# A minibinder on the surface of ribosomal protein bL32

The surface this binder covered was made mostly of loops and the helix ends beside them, with exposed valine and leucine side chains, open backbone and a few charged residues. It belonged to large ribosomal subunit protein bL32 from Nocardiaceae, and the sequence used may be just one domain of that protein.

Target: MSVCMETTSVPRWDEERTVADGGRTVTVLSFGDAATDHARRLVTSFEGRRVSWLRAPATWGDAAAEVLQRQLSAACVGWRLVLVGDEAAVLAARAVAVAAGALDDEILPEVLTTDTRTVYCAHCRHTHDATAAIGQASTCPACSAELVVYHHVSRHHGAYLGYQLDAEES

The starting minibinder, 69 residues long: MPTLEEIGAEMAELLKENGGDVPLQEFKRRIRERVAEAGLDPDKVKRVKAIQDEGAPTYTRVIIELADN

Backbone model:
Amino acid sequence: MSVCMETTSVPRWDEERTVADGGRTVTVLSFGDAATDHARRLVTSFEGRRVSWLRAPATWGDAAAEVLQRQLSAACVGWRLVLVGDEAAVLAARAVAVAAGALDDEILPEVLTTDTRTVYCAHCRHTHDATAAIGQASTCPACSAELVVYHHVSRHHGAYLGYQLDAEES
Amino acid sequence: MPTLEEIGAEMAELLKENGGDVPLQEFKRRIRERVAEAGLDPDKVKRVKAIQDEGAPTYTRVIIELADN
């Protein structure tokens, strides 16, 4: 008869144990040494659960993408993904997970810094990392276009949109 | 032809039968398959949410949402 309202506000990945094999699982993917202390605290908070802590370089790259894809391929319903690091890496990893079928409410992004931004160049359609803040100019390394970093993230590209400055002022 | 609610109930039963241990990729594949069999566009599946009601031992409901058009 009773309804426990407190259980609806608590993350469920660590509340229940089923009789069936394979409990709920958590993958923590941390980017760079700067993320290690925060990631360790998160891993410790999942004590008693199946936790995989994977460490990747501070910047997003193919090796991290391959590891994440393997985690996604092995995941069951109830799997949680925790991403810890700089915003650019976290957003890129989230885009991969969503594309591979992870649900938005199963991904916990833990952005620690915004030191770099992944920018999609609308001129040449390549993505690159930049240190420009939103609204500031950045030169595309692939095509040399002068871009403004817009306050709009493409979920598909995992990147901020960069549009040419002079396209509107010509 | 099943409704999205009926497909959701079917997928919730699948989760219950397996104690919640259904591969994520297979779960998504089966939903897309059933959506297509219902005459709906599986590429419009926007959200799939598995819900465990209070007091239940595992997932009890699955909500499937399509993109508007």
């Amino acid at each position: 008869m009773s309804v426990c309202m407190e259980t609806t506000s608590v993350p469920r990945w660590d509340e229940e144990r089923t009789v069936a094999d394979g409990g709920r699982t958590v993958t923590v993917l941390s980017f760079g040494d700067a993320a290690t202390d925060h990631a360790r605290r998160l891993v410790t908070s999942f004590e008693g659960r199946r936790v995989s802590w994977l460490r990747a370089p501070a910047t997003w790259g193919d090796a991290a993408a391959e590891v994440l894809q393997r985690q996604l391929s092995a995941a069951c319903v109830g799997w949680r993904l925790v991403l810890v690091g700089d915003e650019a890496a976290v957003l890129a990893a989230r885009a991969v997970a969503v594309a591979a079928g992870a649900l938005d409410d199963e991904i916990l992004p833990e952005v620690l810094t915004t030191d770099t931004r992944t920018v999609y160049c609308a001129h040449c359609r390549h993505t690159h990392d930049a240190t420009a803040a939103i609204g500031q100019a950045s030169t595309c390394p692939a095509c040399s276009a002068e871009l403004v970093v817009y306050h709009h993230v493409s979920r598909h590209h995992g990147a901020y949109l960069g549009y040419q400055l002079d396209a509107e002022e010509s | 032809m099943p409704t999205l609610e009926e497909i959701g109930a079917e997928m919730a039963e699948l989760l219950k039968e397996n104690g919640g241990d259904v591969p994520l990729q297979e779960f998504k594949r089966r939903i897309r398959e059933r959506v297509a069999e219902a005459g709906l566009d599986p590429d419009k599946v926007k959200r799939v949410k598995a819900i465990q009601d209070e007091g239940a031992p595992t997932y009890t409901r699955v909500i499937i949402e399509l993109a508007d058009n």

Every structure here, and the effect of every sequence change, was computed rather than measured.

In the starting model, binder V22 and L24 made backbone-to-backbone hydrogen bonds with target V77 and A75, respectively. Binder L15, F27 and Y59 gathered around target V77, while the binder's first strand lay by target L103 and D105.

Each mutant was made from the best design so far, called the reference, and compared with it. Residues below are the binder's unless marked as the target's.

## The first strand and the loop after it

K49V replaced a strand lysine that formed a salt bridge with target D105. Predicted affinity stood about level with that of the reference, which stayed in place. The valine made no lasting contact with the target, so the salt bridge had probably contributed little.

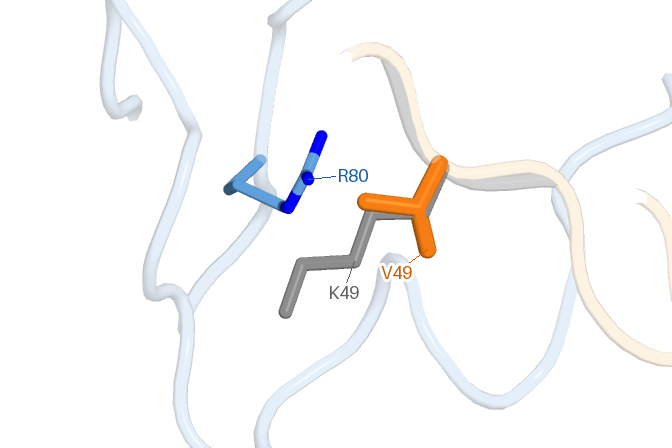
K49V near target R80, with the old side chain in gray (old binder overlaid on the new pose), the new one in orange and the target in blue. In every panel, a dashed line is a polar contact in that particular model; a bond that most other predictions lack is treated as absent in the text.

P57Y put a tyrosine in place of a loop proline that had no regular contact with the target. The model flagged it as probably neutral for affinity, and it was not kept. The tyrosine only grazed target R24, apparently too lightly to matter, while V22 settled against target V77.

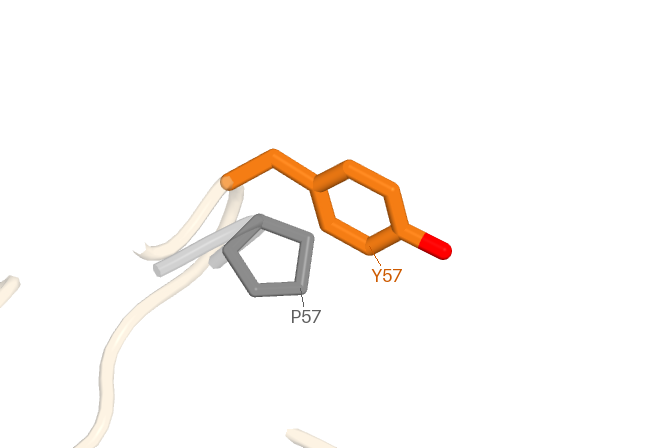
P57Y, with no target residue near enough to draw.

E54D/Y59H changed the same loop. E54 had no steady partner on the target, whereas Y59 rested against target R24 and V77 and hydrogen-bonded to the backbone of target G78. According to the model, the pair probably lowered affinity, and it was dropped. D54 found no partner either, and H59 kept only the contact with target V77. The smaller ring was the likelier cause, although neither substitution was tested alone.

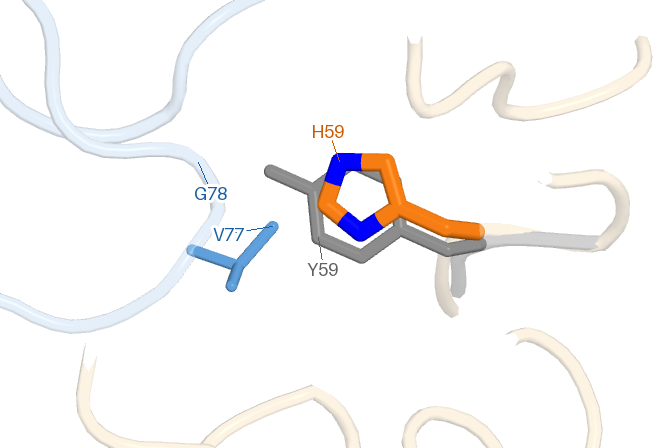
Y59H with target V77 and G78.

V48F/Q52G enlarged a strand valine that sat against target L103 and removed the side chain of a loop glutamine that had no stable contact. Predicted affinity fell below that of the reference, so the starting design remained. F48 still met target L103, G52 stayed free, and V22 gained contact with target V77. These contacts did not explain the loss.

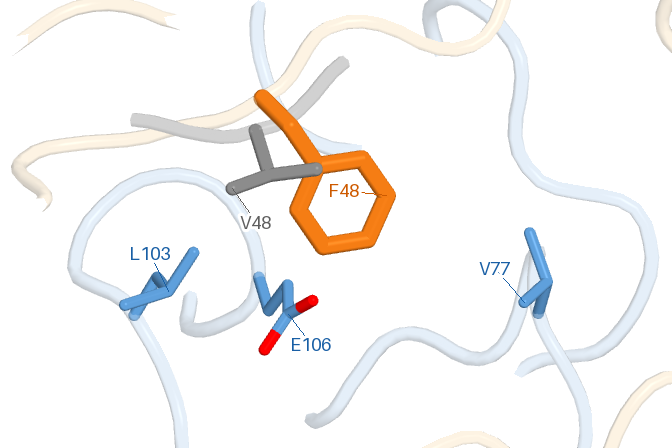
V48F with target V77, L103 and E106.

## The second helix and the loop leading into it

Q25L changed a glutamine in the second helix that only brushed target L72, S73 and A100. The model flagged a likely gain in affinity, and this mutant became the reference. L25 packed against target L72, and its neighbour L24 picked up target W79. A nonpolar side chain probably suited this largely hydrophobic patch better than an amide, which gives up contact with water when buried.

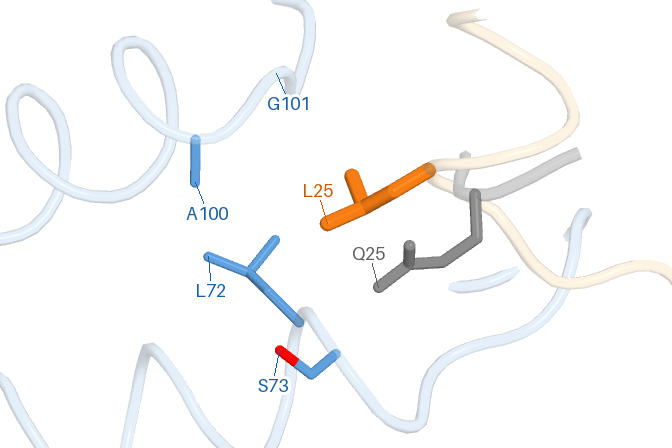
Q25L with target L72, S73, A100 and G101.

P23S replaced the loop proline just before that helix, which lightly touched target A75, C76 and V77. By the model's estimate, it probably did not alter affinity, and the proline stayed. Serine made the same glancing contacts, suggesting that the rigid ring was not essential.

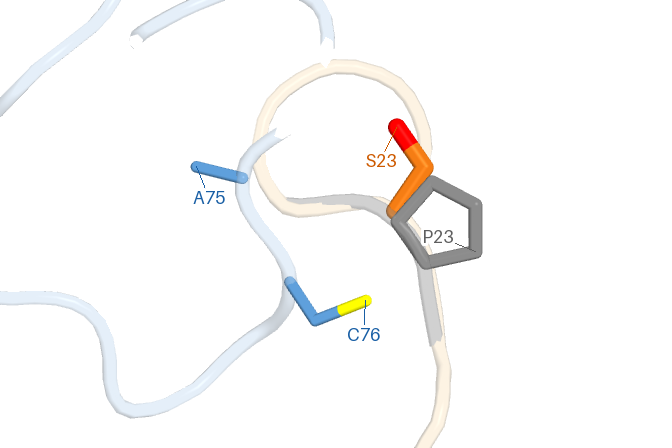
P23S beside target A75 and C76.

K28Q removed the charge from a second-helix lysine that lay against target L103 and formed a salt bridge with target E106. Predicted affinity rose above that of the reference, and K28Q was carried forward with Q25L. The glutamine still covered target L103 and now hydrogen-bonded to target E106. Along the helix, L24 reached target E106, L25 reached target A100, and R32 hydrogen-bonded to the backbone of target G101. An uncharged residue may have sat more comfortably beside the target's leucine, letting the helix settle closer.

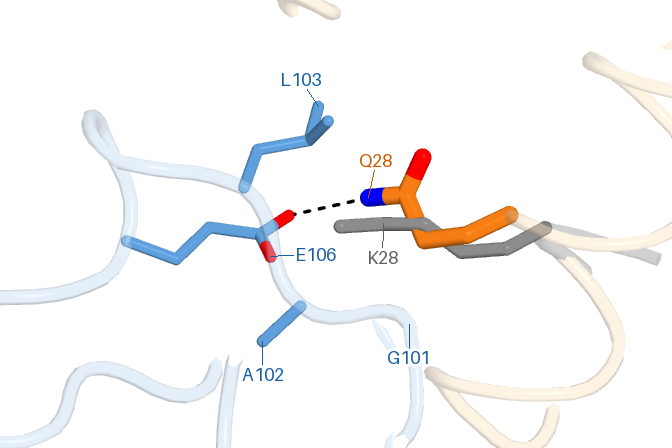
K28Q with target G101, A102, L103 and E106.

V22W/T58F introduced aromatic rings into separate loops. V22 had met target V77 through both packing and a backbone hydrogen bond, and T58 had skimmed target R24. The prediction pointed to a loss of affinity, and neither substitution was kept. W22 held the hydrogen bond but lost the packing, and F58 made no steady contact, although D21 now leaned on target C76. Poorer packing around target V77 was one possible cause.

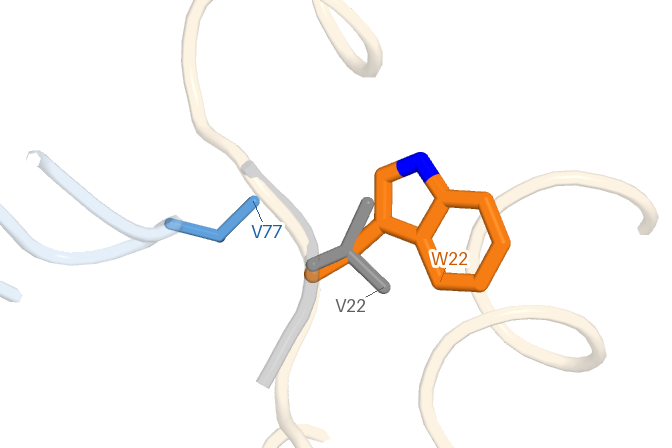
V22W beside target V77.

## The strands and the loop between them

V48T/Q52Y altered the valine against target L103 and the glutamine that, in this reference, hydrogen-bonded to target R24. The model suggested weaker binding, so the reference was unchanged. T48 still touched target L103, and Y52 both bonded to and packed against target R24, leaving no obvious missing contact. Threonine's hydroxyl may have been unwelcome beside a leucine, but its effect could not be separated from the tyrosine's.

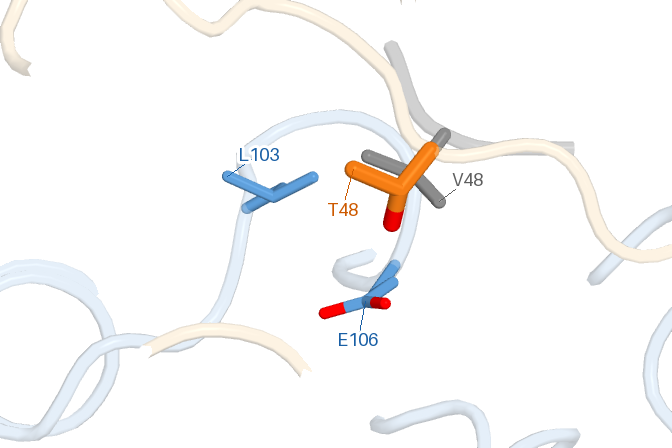
V48T with target L103 and E106.

I63V shortened a second-strand residue that had no consistent contact with the target. Computed affinity stayed close to that of the reference, and isoleucine was retained. The valine made no contact either, as would fit a mild change outside the interface.

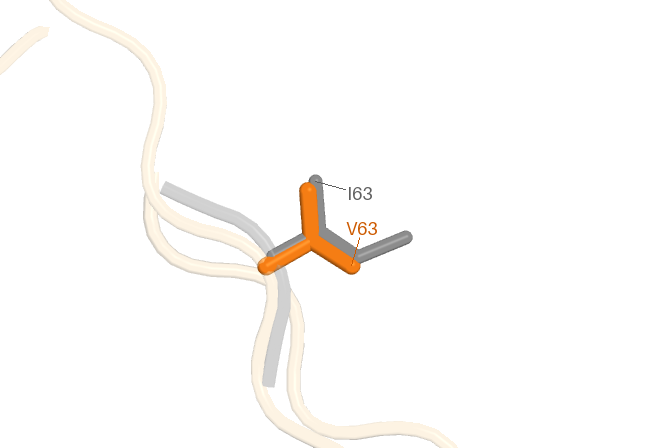
I63V, with no target residue within drawing distance.

L15P/Y59F changed a first-helix leucine that rested on target V77, along with the tyrosine that packed against target R24 and V77 and by now hydrogen-bonded to the latter's backbone. The model flagged a probable loss of affinity, and the mutant was set aside. P15 lost contact with the target, and F59 kept only its packing against target V77. L24 traded target E106 for V77, and D21 met target C76. Either substitution could have hurt, since proline disrupts helices and phenylalanine lacks tyrosine's hydrogen-bonding hydroxyl.

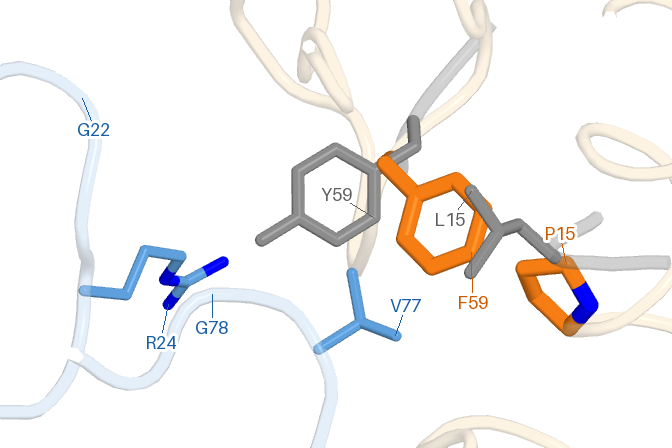
L15P/Y59F with target G22, R24, V77 and G78.

Y59D changed that tyrosine alone, putting a short acid in place of the ring against target R24 and V77. In the model it lowered affinity sharply, and it was rejected. D59 made no stable contact, even with the target's oppositely charged arginine. Together with the histidine and phenylalanine mutants, this suggested that the site favored a ring for packing, tipped with a hydroxyl that could reach the target backbone.

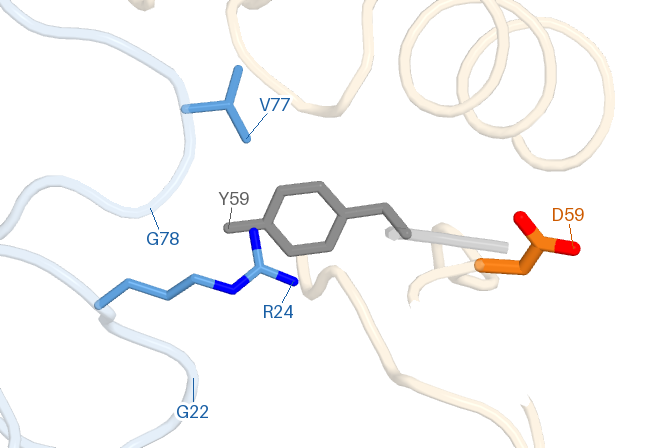
Y59D with target G22, R24, V77 and G78.

## Around target C76 and V77

D21L/P23T changed loop residues with only light contacts, D21 to target C76 and P23 to target A75, C76 and V77. Predicted affinity stood far below that of the reference, and the pair was discarded. The new side chains still only skimmed the surface, with T23 also brushing target S73. However, L24 lost its packing with target C76 and E106, and R32 lost its bond to target G101. The altered loop may have shifted the helix that followed it.

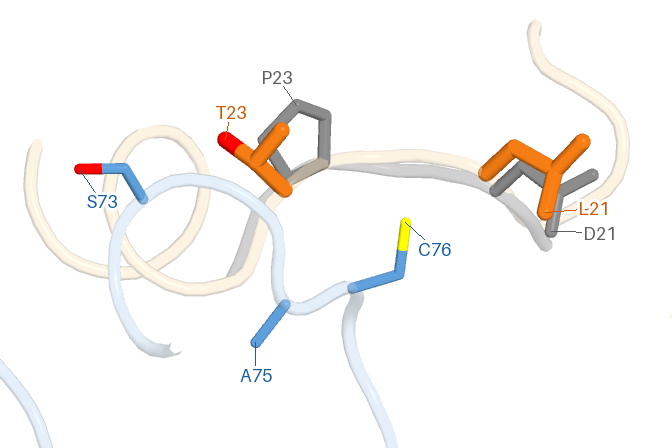
D21L/P23T with target S73, A75 and C76.

L15K/V22I replaced residues that both packed against target V77, with V22 also bonding to its backbone. The prediction signalled a large loss of affinity, and the reference stayed. K15 still lay against target V77, while I22 kept the backbone bond without the packing. A charge beside this hydrophobic residue, a poorer fit at position 22, or both could have been responsible.

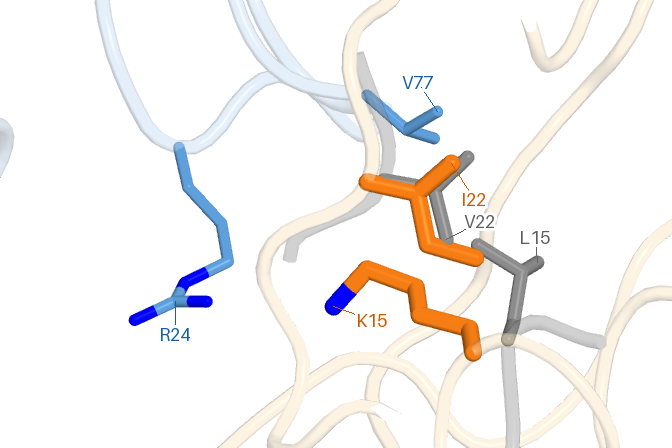
L15K/V22I with target R24 and V77.

## The side facing target L103 and D105

R47H replaced a first-strand arginine that lay along target D105 and formed a salt bridge with it. According to the model, affinity probably changed little, and arginine was kept. Histidine preserved the packing and made a hydrogen bond instead. As with K49V, pairing charges with target D105 seemed to add little.

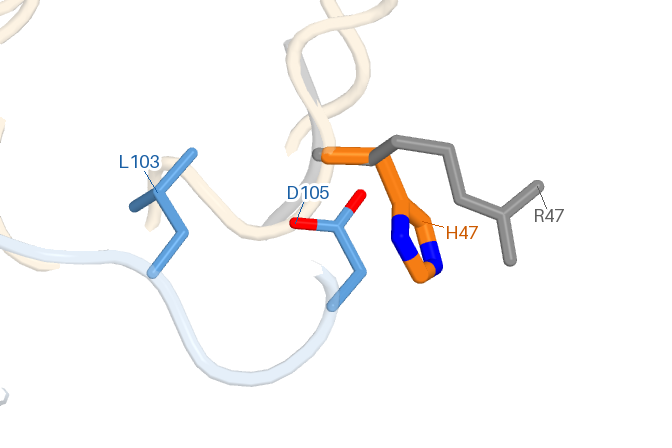
R47H with target L103 and D105.

V48F, this time alone, enlarged the valine resting on target L103. Modelled affinity dropped far below that of the reference, so valine stayed. The ring reached both target V77 and L103, but R32 lost its packing against target G101. The extra bulk may have wedged the second helix away from the target, at a cost that outweighed the added contact.

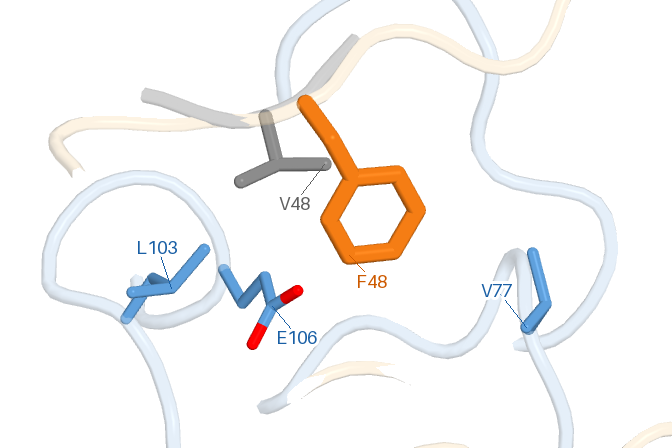
V48F alone, with target V77, L103 and E106.

D21R/Q28L reversed the charge of the loop residue grazing target C76 and replaced the glutamine that covered target L103 and hydrogen-bonded to target E106. The model indicated a probable boost in affinity, and both substitutions entered the reference. R21 still only grazed target C76, and L28 kept the contact with target L103 without the hydrogen bond. This fitted the idea that position 28 benefited more from uncharged packing than from a polar bond, though D21R could also have contributed.

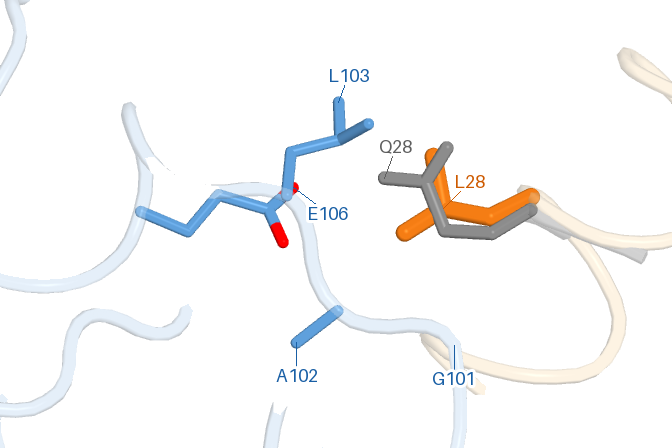
Q28L with target G101, A102, L103 and E106.

K46V/Q52H changed a strand lysine at the fringe of target L103 and D105, and the glutamine bonded to target R24. Predicted affinity was about level with that of the reference, and neither was adopted. V46 brushed only target L103, and H52 preserved the bond to target R24, which probably explained the similar result.

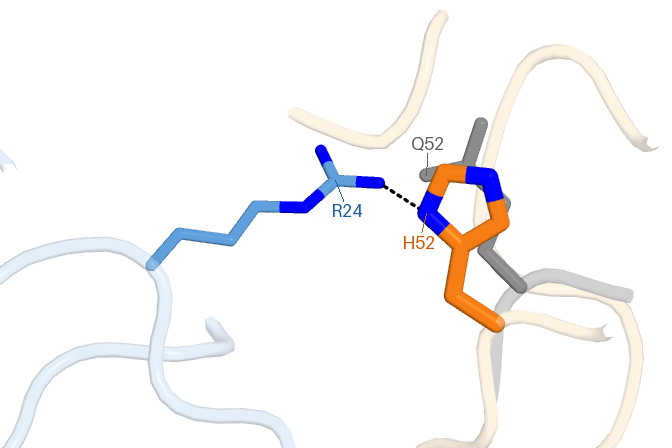
Q52H beside target R24.

## The whole interface

The best design carried D21R/Q25L/K28L, with position 28 reached by way of glutamine. It was predicted to bind far better than the starting design, and its interface was modelled with confidence.

Final sequence: MPTLEEIGAEMAELLKENGGRVPLLEFLRRIRERVAEAGLDPDKVKRVKAIQDEGAPTYTRVIIELADN

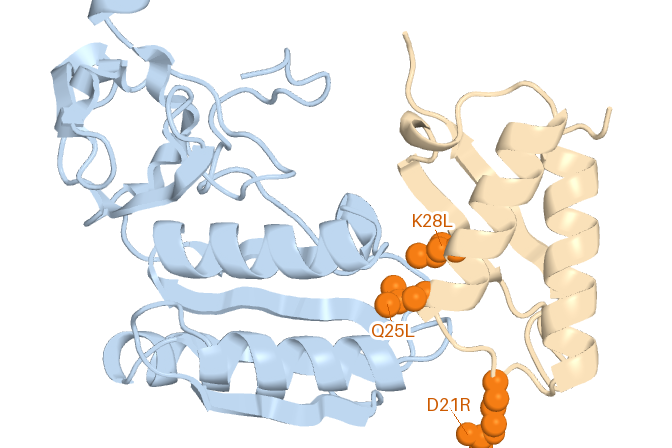
The final complex, with the target in pale blue, the binder in pale orange and the side chains of D21R/Q25L/K28L as orange spheres.

The predictions favored a binder that enclosed target V77 with L15, L24, F27 and Y59, while V22 and L24 paired with the backbone of the same target loop. Tyrosine was the preferred residue at position 59, where it combined packing with hydrogen bonds to target R24 and the target backbone. The neighbouring hydrophobic surface favored aliphatic side chains: leucine at 25 against target L72 and A100, a small valine at 48 against target L103, and an uncharged residue at 28, leucine in the best design. R32 added a hydrogen bond to the backbone of target G101. Salt bridges to target D105 and E106 appeared dispensable, and histidine could supply the polar contacts at 47 and 52.

The clearest things to avoid were a bulky ring at 48 and a short acid at 59. On the less certain evidence of paired substitutions, the predictions also disfavored proline or lysine at 15, larger side chains at 22, threonine at 48, histidine or phenylalanine at 59, and D21L/P23T in the loop leading into the second helix.